# Mutating a minibinder against a PadR-family regulator

Target sequence: MKRTAIGEFEEMVLLMVLILQDEAYMISLQNELLEKANRSITMGALHTTLSRLEKKGLLSSEMGEPTKERGGRRKRIYQVSAAGKSELNTIKEMRKSLWDQVPQFALKFG

Starting binder, 70 residues: DVEEERRRLLELLREFLREGGGPLAPEARAYIDLIEDDDDEDFERIVREFRNEELYEAVLRFERRRRRQQ

Co-folded model of the target and the binder:
Amino acid sequence: MKRTAIGEFEEMVLLMVLILQDEAYMISLQNELLEKANRSITMGALHTTLSRLEKKGLLSSEMGEPTKERGGRRKRIYQVSAAGKSELNTIKEMRKSLWDQVPQFALKFG
Amino acid sequence: DVEEERRRLLELLREFLREGGGPLAPEARAYIDLIEDDDDEDFERIVREFRNEELYEAVLRFERRRRRQQ
Repeated sequence: MKRTAIGEFEEMVLLMVLILQDEAYMISLQNELLEKANRSITMGALHTTLSRLEKKGLLSSEMGEPTKERGGRRKRIYQVSAAGKSELNTIKEMRKSLWDQVPQFALKFG
Repeated sequence: DVEEERRRLLELLREFLREGGGPLAPEARAYIDLIEDDDDEDFERIVREFRNEELYEAVLRFERRRRRQQ
């Protein structure tokens, strides 16, 4: 059976979609990944990741409302699904559990 | 003209895919989606990034070959 866990980059993309809320579209996601996570990614690679997350049911998308500034065109806006939020919580809780088990002396200098 | 360039690029990218697109087909599909969906400001940025891609060089070679055959 193939594992269904998401990778570190997929997790990061889901988090950026949550951070951006109703402004989560291709170019804003690309910018935020660079600015907030120091992750440079091409539009093609990001598009592939977004598509894969959508096929996994962790992400969804819809066309946003047109605005006069955009000449009446719509942008595809992404949202994290309930399953995506659950996956993120699972990862967060697993990491918290592991950090809680690290003895404090192990993090000391030396 | 932005609308004319948009239409020309979409037609060229779709034709590139019809001829197979090879290993660059997923990237070509991504740019078709981006070019179709975005407004004029986003289009300029999309095209600027597209021109820095390996795909762009492949599409240029495809276009030159097609024109010589016409």

The target was a PadR-family DNA-binding transcriptional regulator from the Bacteroidota/Chlorobiota group, or possibly one domain of it. The site comprised helical residues (Met26, Ile27, Gln30, Asn31, Met43, Gly44, His47, Thr48), strand residues (Met63, Arg76) and loop residues (Tyr25, Thr67, Arg73, Arg74, Lys75).

All structures and binding effects here were computed rather than measured, and may be mistaken. Each variant was made from the best design so far, the incumbent, and compared with it. The starting binder could not be placed on the target with confidence.

## 1. Y31W + L34I + E49Q

Predicted binding improved after Y31W + L34I + E49Q. The binder now took up a defined position, with Trp31 and Ile34 of helix 2 and Gln49 of helix 3 gathered around target Met43. Ile34 also reached target His47, and Gln49 hydrogen-bonded to target Gln30. Enclosing a greasy methionine plausibly helped, though no mutation was tested alone. This variant became the incumbent.

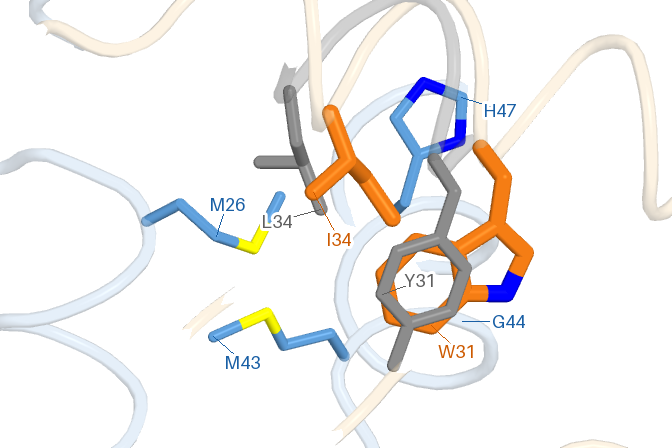
L34I and Y31W near target Met26, Met43, Gly44 and His47, with old side chains gray, new ones orange and target residues blue. The close-ups each come from a single predicted structure, whose polar contacts are dashed; a bond that most other predictions lack is treated as absent in the text.

## 2. D38H + E41D

The binder with D38H + E41D was a stronger predicted hit than the incumbent. In the binder's loop, Asp38 had made a backbone hydrogen bond to target Arg73 and a salt bridge with Lys75. His38 instead lay against target Tyr25, Met26 and Ile27, while Asp41 found a salt bridge with target Lys68 where Glu41 had no lasting partner. Either change could have supplied the gain, and both were carried forward.

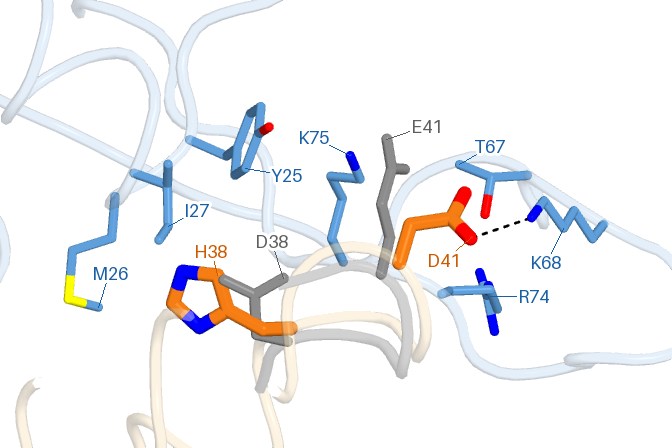
D38H and E41D with target Tyr25, Met26, Ile27, Lys68 and Lys75.

## 3. I34A + D40E

In silico, the affinity of the I34A + D40E variant declined sharply. Ala34 still touched target Met26 and Met43 but no longer reached His47, and the binder's Ile46 and Gln49 came away from Met43. In the loop, Glu40 gained a salt bridge with target Lys68 and a hydrogen bond to the Arg73 backbone. These polar gains perhaps could not repay a loosened hydrophobic cluster. Neither mutation was kept.

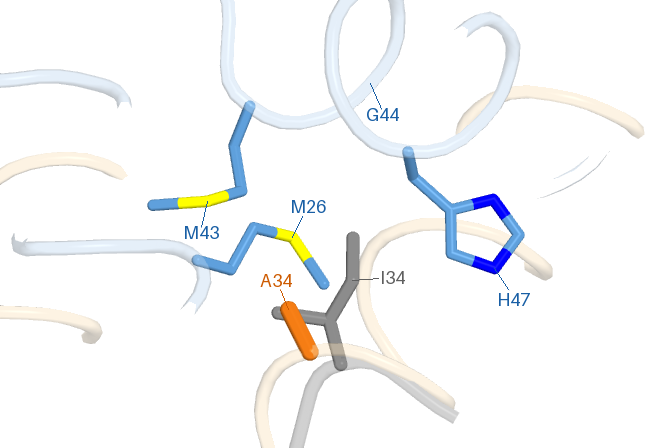
I34A with target Met26, Met43, Gly44 and His47.

## 4. H38D + D39A

With H38D + D39A in place, the binder was predicted to underperform the incumbent by a wide margin. Asp38 only grazed the target, giving up the histidine's fit against Tyr25, Met26 and Ile27. Ala39 could not keep the aspartate's hydrogen bond to target Thr67 or its salt bridge with Lys75. The binder's Asp37 also lost its backbone pairing with target Arg76, so the loop's whole hold seemed to slacken. The pair was dropped.

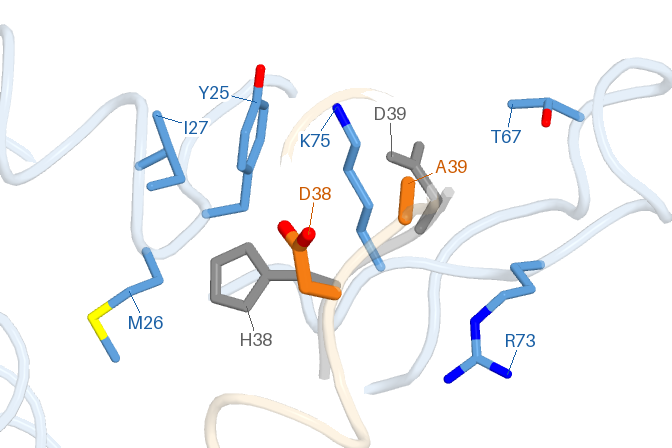
H38D and D39A with target Tyr25, Met26, Ile27, Thr67, Arg73 and Lys75.

## 5. A30N + D41N

Bearing A30N + D41N, the binder was expected to bind less strongly. Asn30 rested against target His47 as alanine had, but the binder's Asp33 lost its hydrogen bond to that ring. Neutral Asn41 exchanged a salt bridge with target Lys68 for a hydrogen bond to Arg70. Either the disturbance at His47 or the lost charge might explain the decline, and the incumbent stayed.

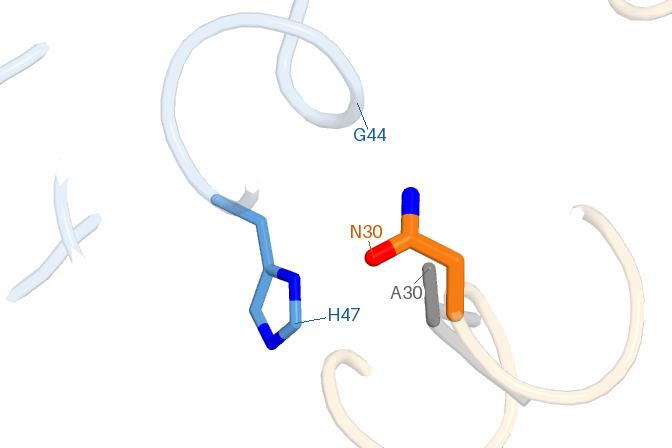
A30N beside target Gly44 and His47.

## 6. H38S

Modelled binding improved after H38S alone. Ser38 surrendered the histidine's contacts with target Tyr25, Met26 and Ile27, and the binder's Ile34 left Met26. In return, binder residues 36 and 38 both regained backbone hydrogen bonds to target Arg73. A small side chain probably let the main chain settle against the target's loop, which seemed to be worth more than the lost surface. This variant became the incumbent.

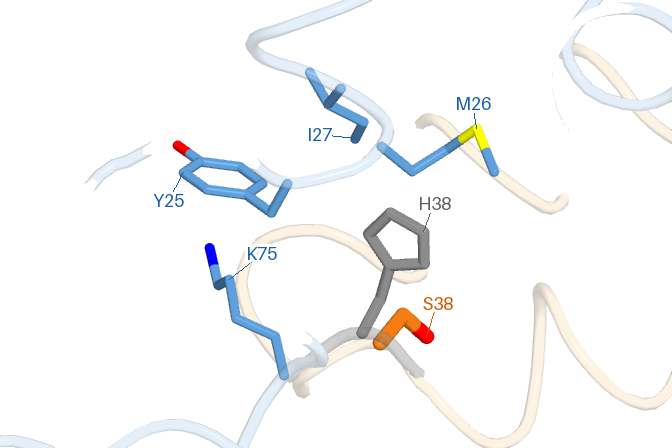
H38S with target Tyr25, Met26, Ile27 and Lys75.

## 7. R6M + D33Y

The binder with R6M + D33Y was a far weaker predicted hit, with no reliable placement on the target. Arg6 of helix 1 had lain against target Arg73 despite their like charges, and Asp33 of helix 2 had hydrogen-bonded to target His47. A bulky tyrosine may not have fitted there, but losing Arg6 could equally have been responsible. Both mutations were discarded.

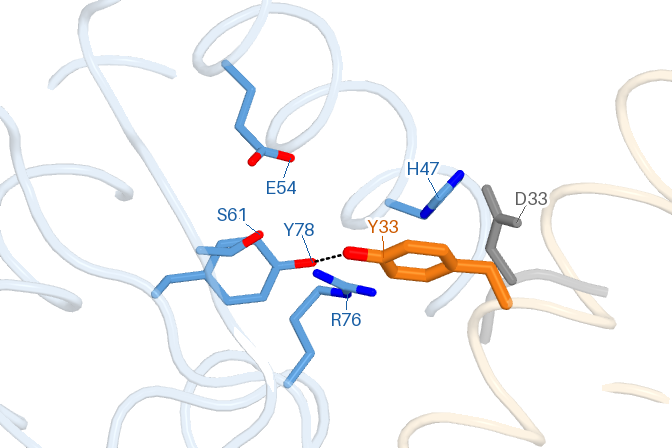
D33Y with target His47, Glu54, Ser61, Arg76 and Tyr78.

## 8. D42E

In silico, the D42E variant's affinity declined relative to the incumbent. Asp42, in helix 3, had touched target Ile27 and formed a salt bridge with Lys75. Glu42 lay against target Tyr25 and Ile27 but lost the bridge. Since the charge was unchanged, the extra methylene probably carried the carboxylate out of position. Asp42 was retained.

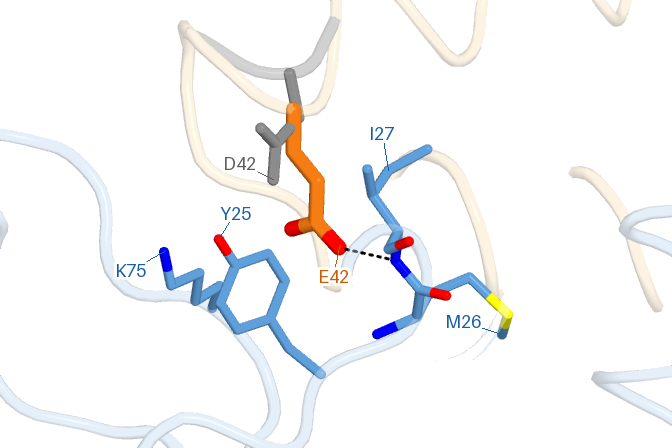
D42E with target Tyr25, Met26, Ile27 and Lys75.

## 9. A30E + S38I + D42M

With A30E + S38I + D42M in place, the binder was predicted to fall far short of the incumbent and had no dependable pose. The mutations put a charge where Ala30 had met target His47, added bulk where Ser38 had bonded to Arg73, and removed the acid that paired with Lys75. Any of these could have been disruptive, and none was kept.

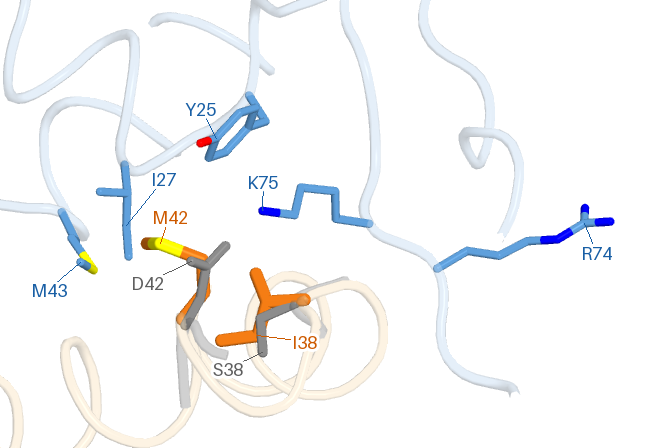
D42M and S38I, with the variant laid onto the earlier design's pose, near target Tyr25, Ile27, Met43, Arg74 and Lys75.

## 10. E3D + R6Q + I46Q

Bearing E3D + R6Q + I46Q, the binder was expected to bind much less strongly, and its position became uncertain. Glu3 had formed a salt bridge with target Arg73, which Arg6 also touched. Ile46 of helix 3 had covered target Ile27 and Met43, a nonpolar surface unlikely to suit a glutamine amide. The effects in the two helices could not be separated, and the incumbent stayed.

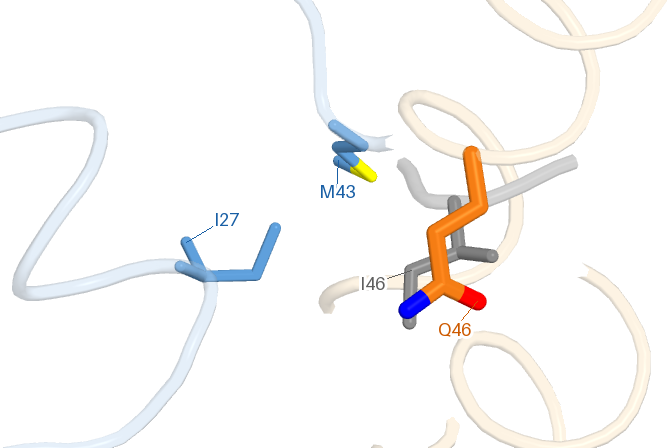
I46Q beside target Ile27 and Met43.

## 11. S38Y + I46F

Computed binding deteriorated greatly after S38Y + I46F, leaving no trustworthy pose. Aromatic rings replaced the serine next to target Arg73 and the isoleucine over target Ile27 and Met43. Phenylalanine preserved the hydrophobic character of position 46, so crowding at one or both positions was a reasonable inference. The variant was set aside.

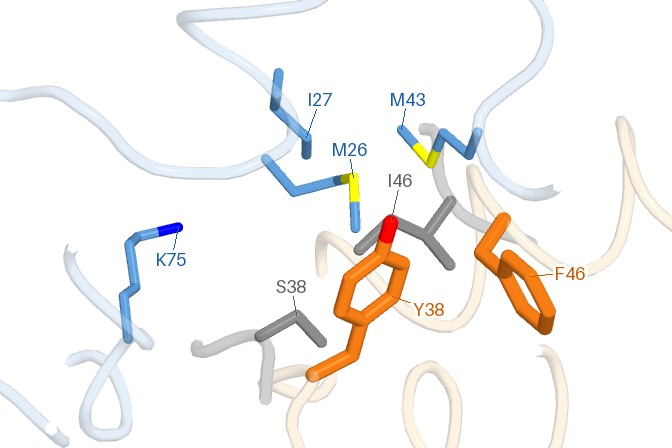
S38Y and I46F with target Met26, Ile27, Met43 and Lys75.

## 12. D33E + R45Y

The binder with D33E + R45Y was a predicted hit comparable to the incumbent. Glu33 preserved the aspartate's hydrogen bond and contact with target His47. Tyr45, in helix 3, touched target Ile27 as arginine had and extended to Met43. Both mutations seemed tolerated, although opposing effects could have cancelled. Neither was carried forward.

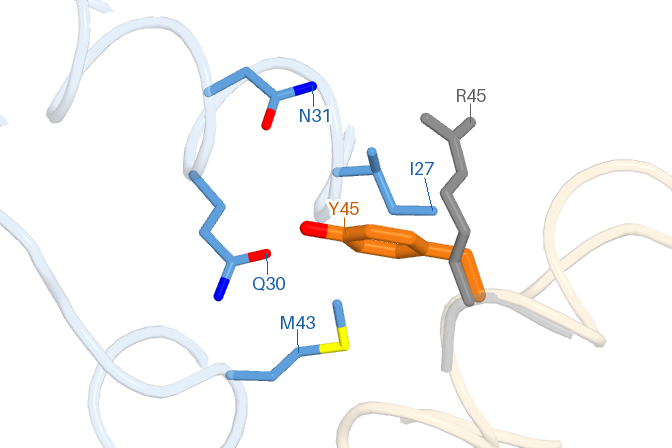
R45Y with target Ile27, Gln30, Asn31 and Met43.

## 13. R6K + D33E

In silico, the affinity of the R6K + D33E variant fell steeply. Glu33 again held target His47, but Lys6 made no persistent contact where arginine had met target Arg73. Binder residues 36 to 38 also lost their backbone hydrogen bonds to target Arg73 and Arg76.

Because D33E had seemed tolerable in variant 12, suspicion fell on R6K. Flat guanidinium groups can stack despite their like charges, which lysine cannot imitate, and Arg6 may thus have steadied the target's loop. The incumbent stayed.

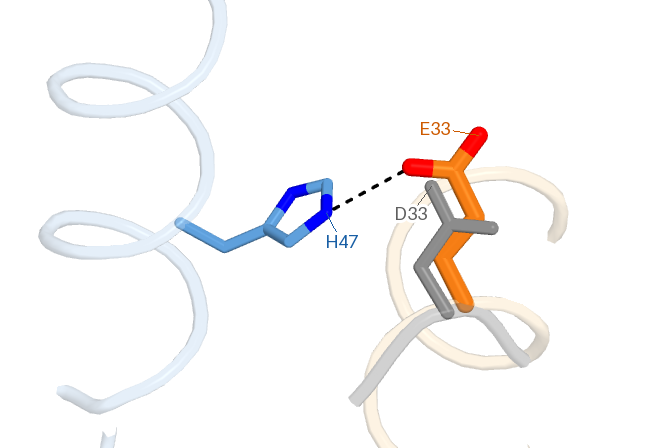
D33E beside target His47.

## 14. A30I + I46V

With A30I + I46V in place, the binder was predicted to outbind the incumbent. Ile30 offered target His47 a larger nonpolar surface than alanine had. The shorter Val46 kept its contact with target Met43 and let go of Ile27. Adding bulk on helix 2 while trimming helix 3 may have seated the binder better, though neither mutation was isolated. This variant became the incumbent.

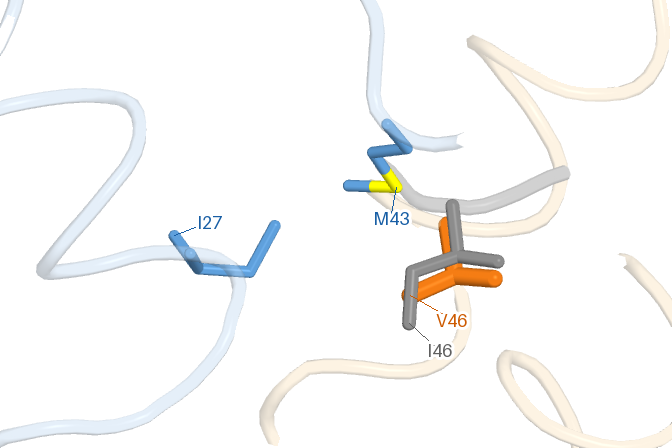
I46V beside target Ile27 and Met43.

## 15. G22P + D39A + R66H

Bearing G22P + D39A + R66H, the binder was expected to bind less strongly. Positions 22, in a loop, and 66, in helix 4, had no regular target contact before or after. Ala39 still touched target Lys75, but the salt bridge passed to the binder's Asp41. Meanwhile Asp33 lost its hydrogen bond to target His47, and Asp37 its backbone pairing with Arg76. D39A was the likeliest cause, and the variant was dropped.

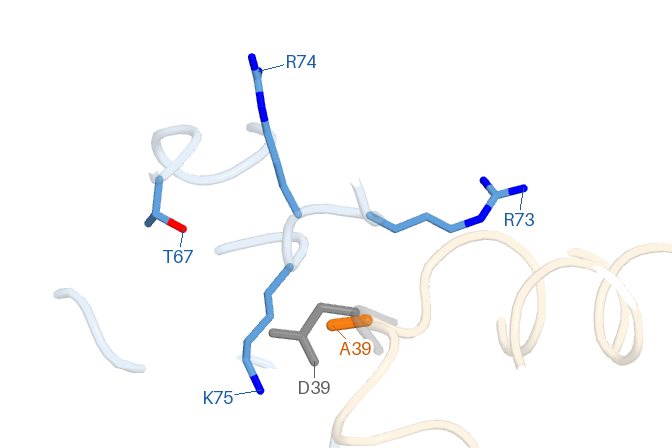
D39A with target Thr67, Arg73, Arg74 and Lys75.

## 16. I34L + D40M

Predicted binding deteriorated markedly after I34L + D40M. Leu34 kept the isoleucine's contacts with target Met43 and His47 and added Met26. Met40 leaned on target Arg70, whereas Asp40 had only brushed Arg73. The contacts did not explain so large a decline. Altered branching at position 34 or the loss of an acid near the basic target loop might have mattered. Neither mutation was kept.

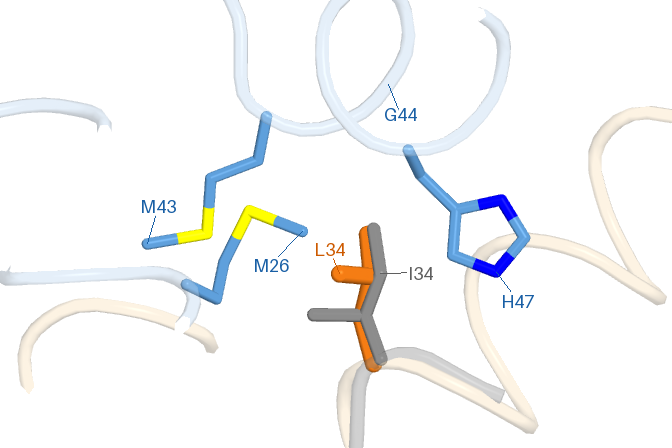
I34L with target Met26, Met43, Gly44 and His47.

## 17. D33S + D39A

The binder with D33S + D39A was a much weaker predicted hit. Ser33 still touched and hydrogen-bonded to target His47, while Ala39 again ceded the salt bridge with target Lys75 to the binder's Asp41. Although the contacts changed little, the binder had shed negative charge facing a basic surface, which may have weakened the attraction. The incumbent stayed.

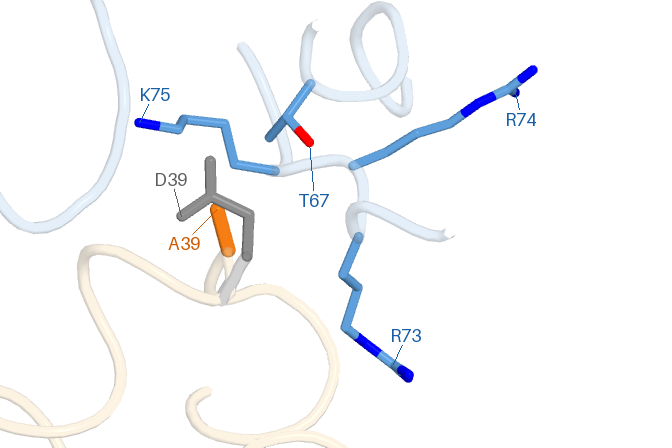
D39A near target Thr67, Arg73, Arg74 and Lys75.

## 18. I34F + S38T

In silico, the affinity of the I34F + S38T variant dropped far below the incumbent's, and no credible pose remained. Phe34 brought a rigid ring to where isoleucine had fitted against target Met43 and His47. Thr38 added a branching methyl group where serine's backbone had bonded to target Arg73. Either could have crowded the interface, and both were rejected.

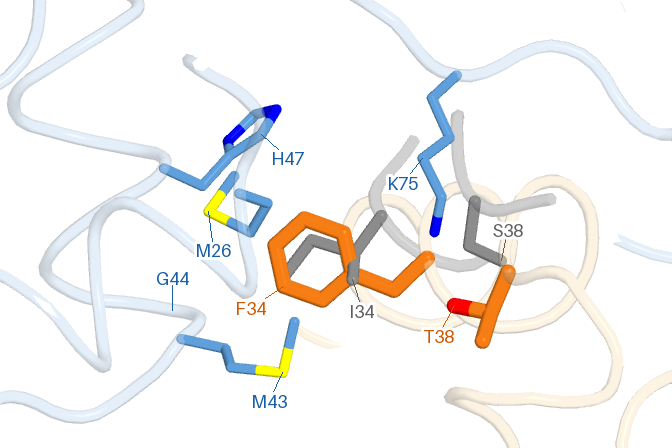
I34F and S38T with target Met26, Met43, Gly44, His47 and Lys75.

## 19. D39A

With only D39A in place, the binder was predicted to underperform the incumbent. Ala39 remained against target Lys75 and the binder's Asp41 took over the salt bridge, but Asp37 lost its backbone pairing with target Arg76. A substitute bridge apparently could not do all that Asp39 did, so the aspartate was retained.

D39A alone could therefore account for the decline in variant 15. The steeper fall in variant 17 suggested that D33S had carried a further cost, despite keeping its hydrogen bond.

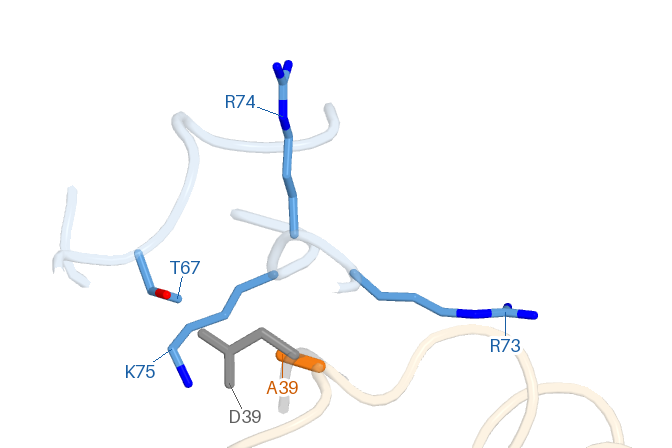
D39A alongside target Thr67, Arg73, Arg74 and Lys75.

## The final design

The best design overall was variant 14, which differed from the start by A30I + Y31W + L34I + D38S + E41D + I46V + E49Q. It was predicted to bind far better than the starting binder, through a confidently modelled interface.

Final sequence: DVEEERRRLLELLREFLREGGGPLAPEARIWIDIIEDSDDDDFERVVRQFRNEELYEAVLRFERRRRRQQ

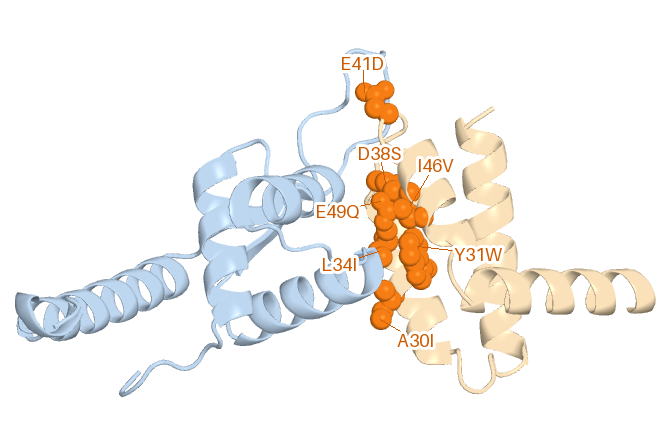
The whole final complex, with the target pale blue, the binder pale orange and side chains that differ from the start as orange spheres.

## What this target wants from a binder

The predictions favored a closely fitted, largely nonpolar cover for target Met43, made by the binder's Trp31, Ile34, Val46 and Gln49. Gln49 also hydrogen-bonded to target Gln30, and Arg45 lay on neighboring Ile27. At target His47, they favored the aliphatic Ile30 and Ile34 together with an acid at position 33, where aspartate or apparently glutamate would serve.

Along the basic stretch from target Arg73 to Arg76, the predictions favored backbone hydrogen bonds from binder residues 36 to 38, with a small serine at 38. Aspartates supplied the salt bridges, Asp37 to target Arg76 and both Asp39 and Asp42 to Lys75. Arg6 seemed worth keeping against target Arg73, since every variant that replaced it fared far worse.

The clearest things to avoid, each tested alone, were removing the acid at 39, lengthening the one at 42, and choosing histidine over serine at 38. Combined mutations also argued, less decisively, against replacing Ile34 or Asp40, against branched or bulky residues at 38, and against glutamine or phenylalanine at 46. Throughout, additional contacts were no guarantee of better predicted binding.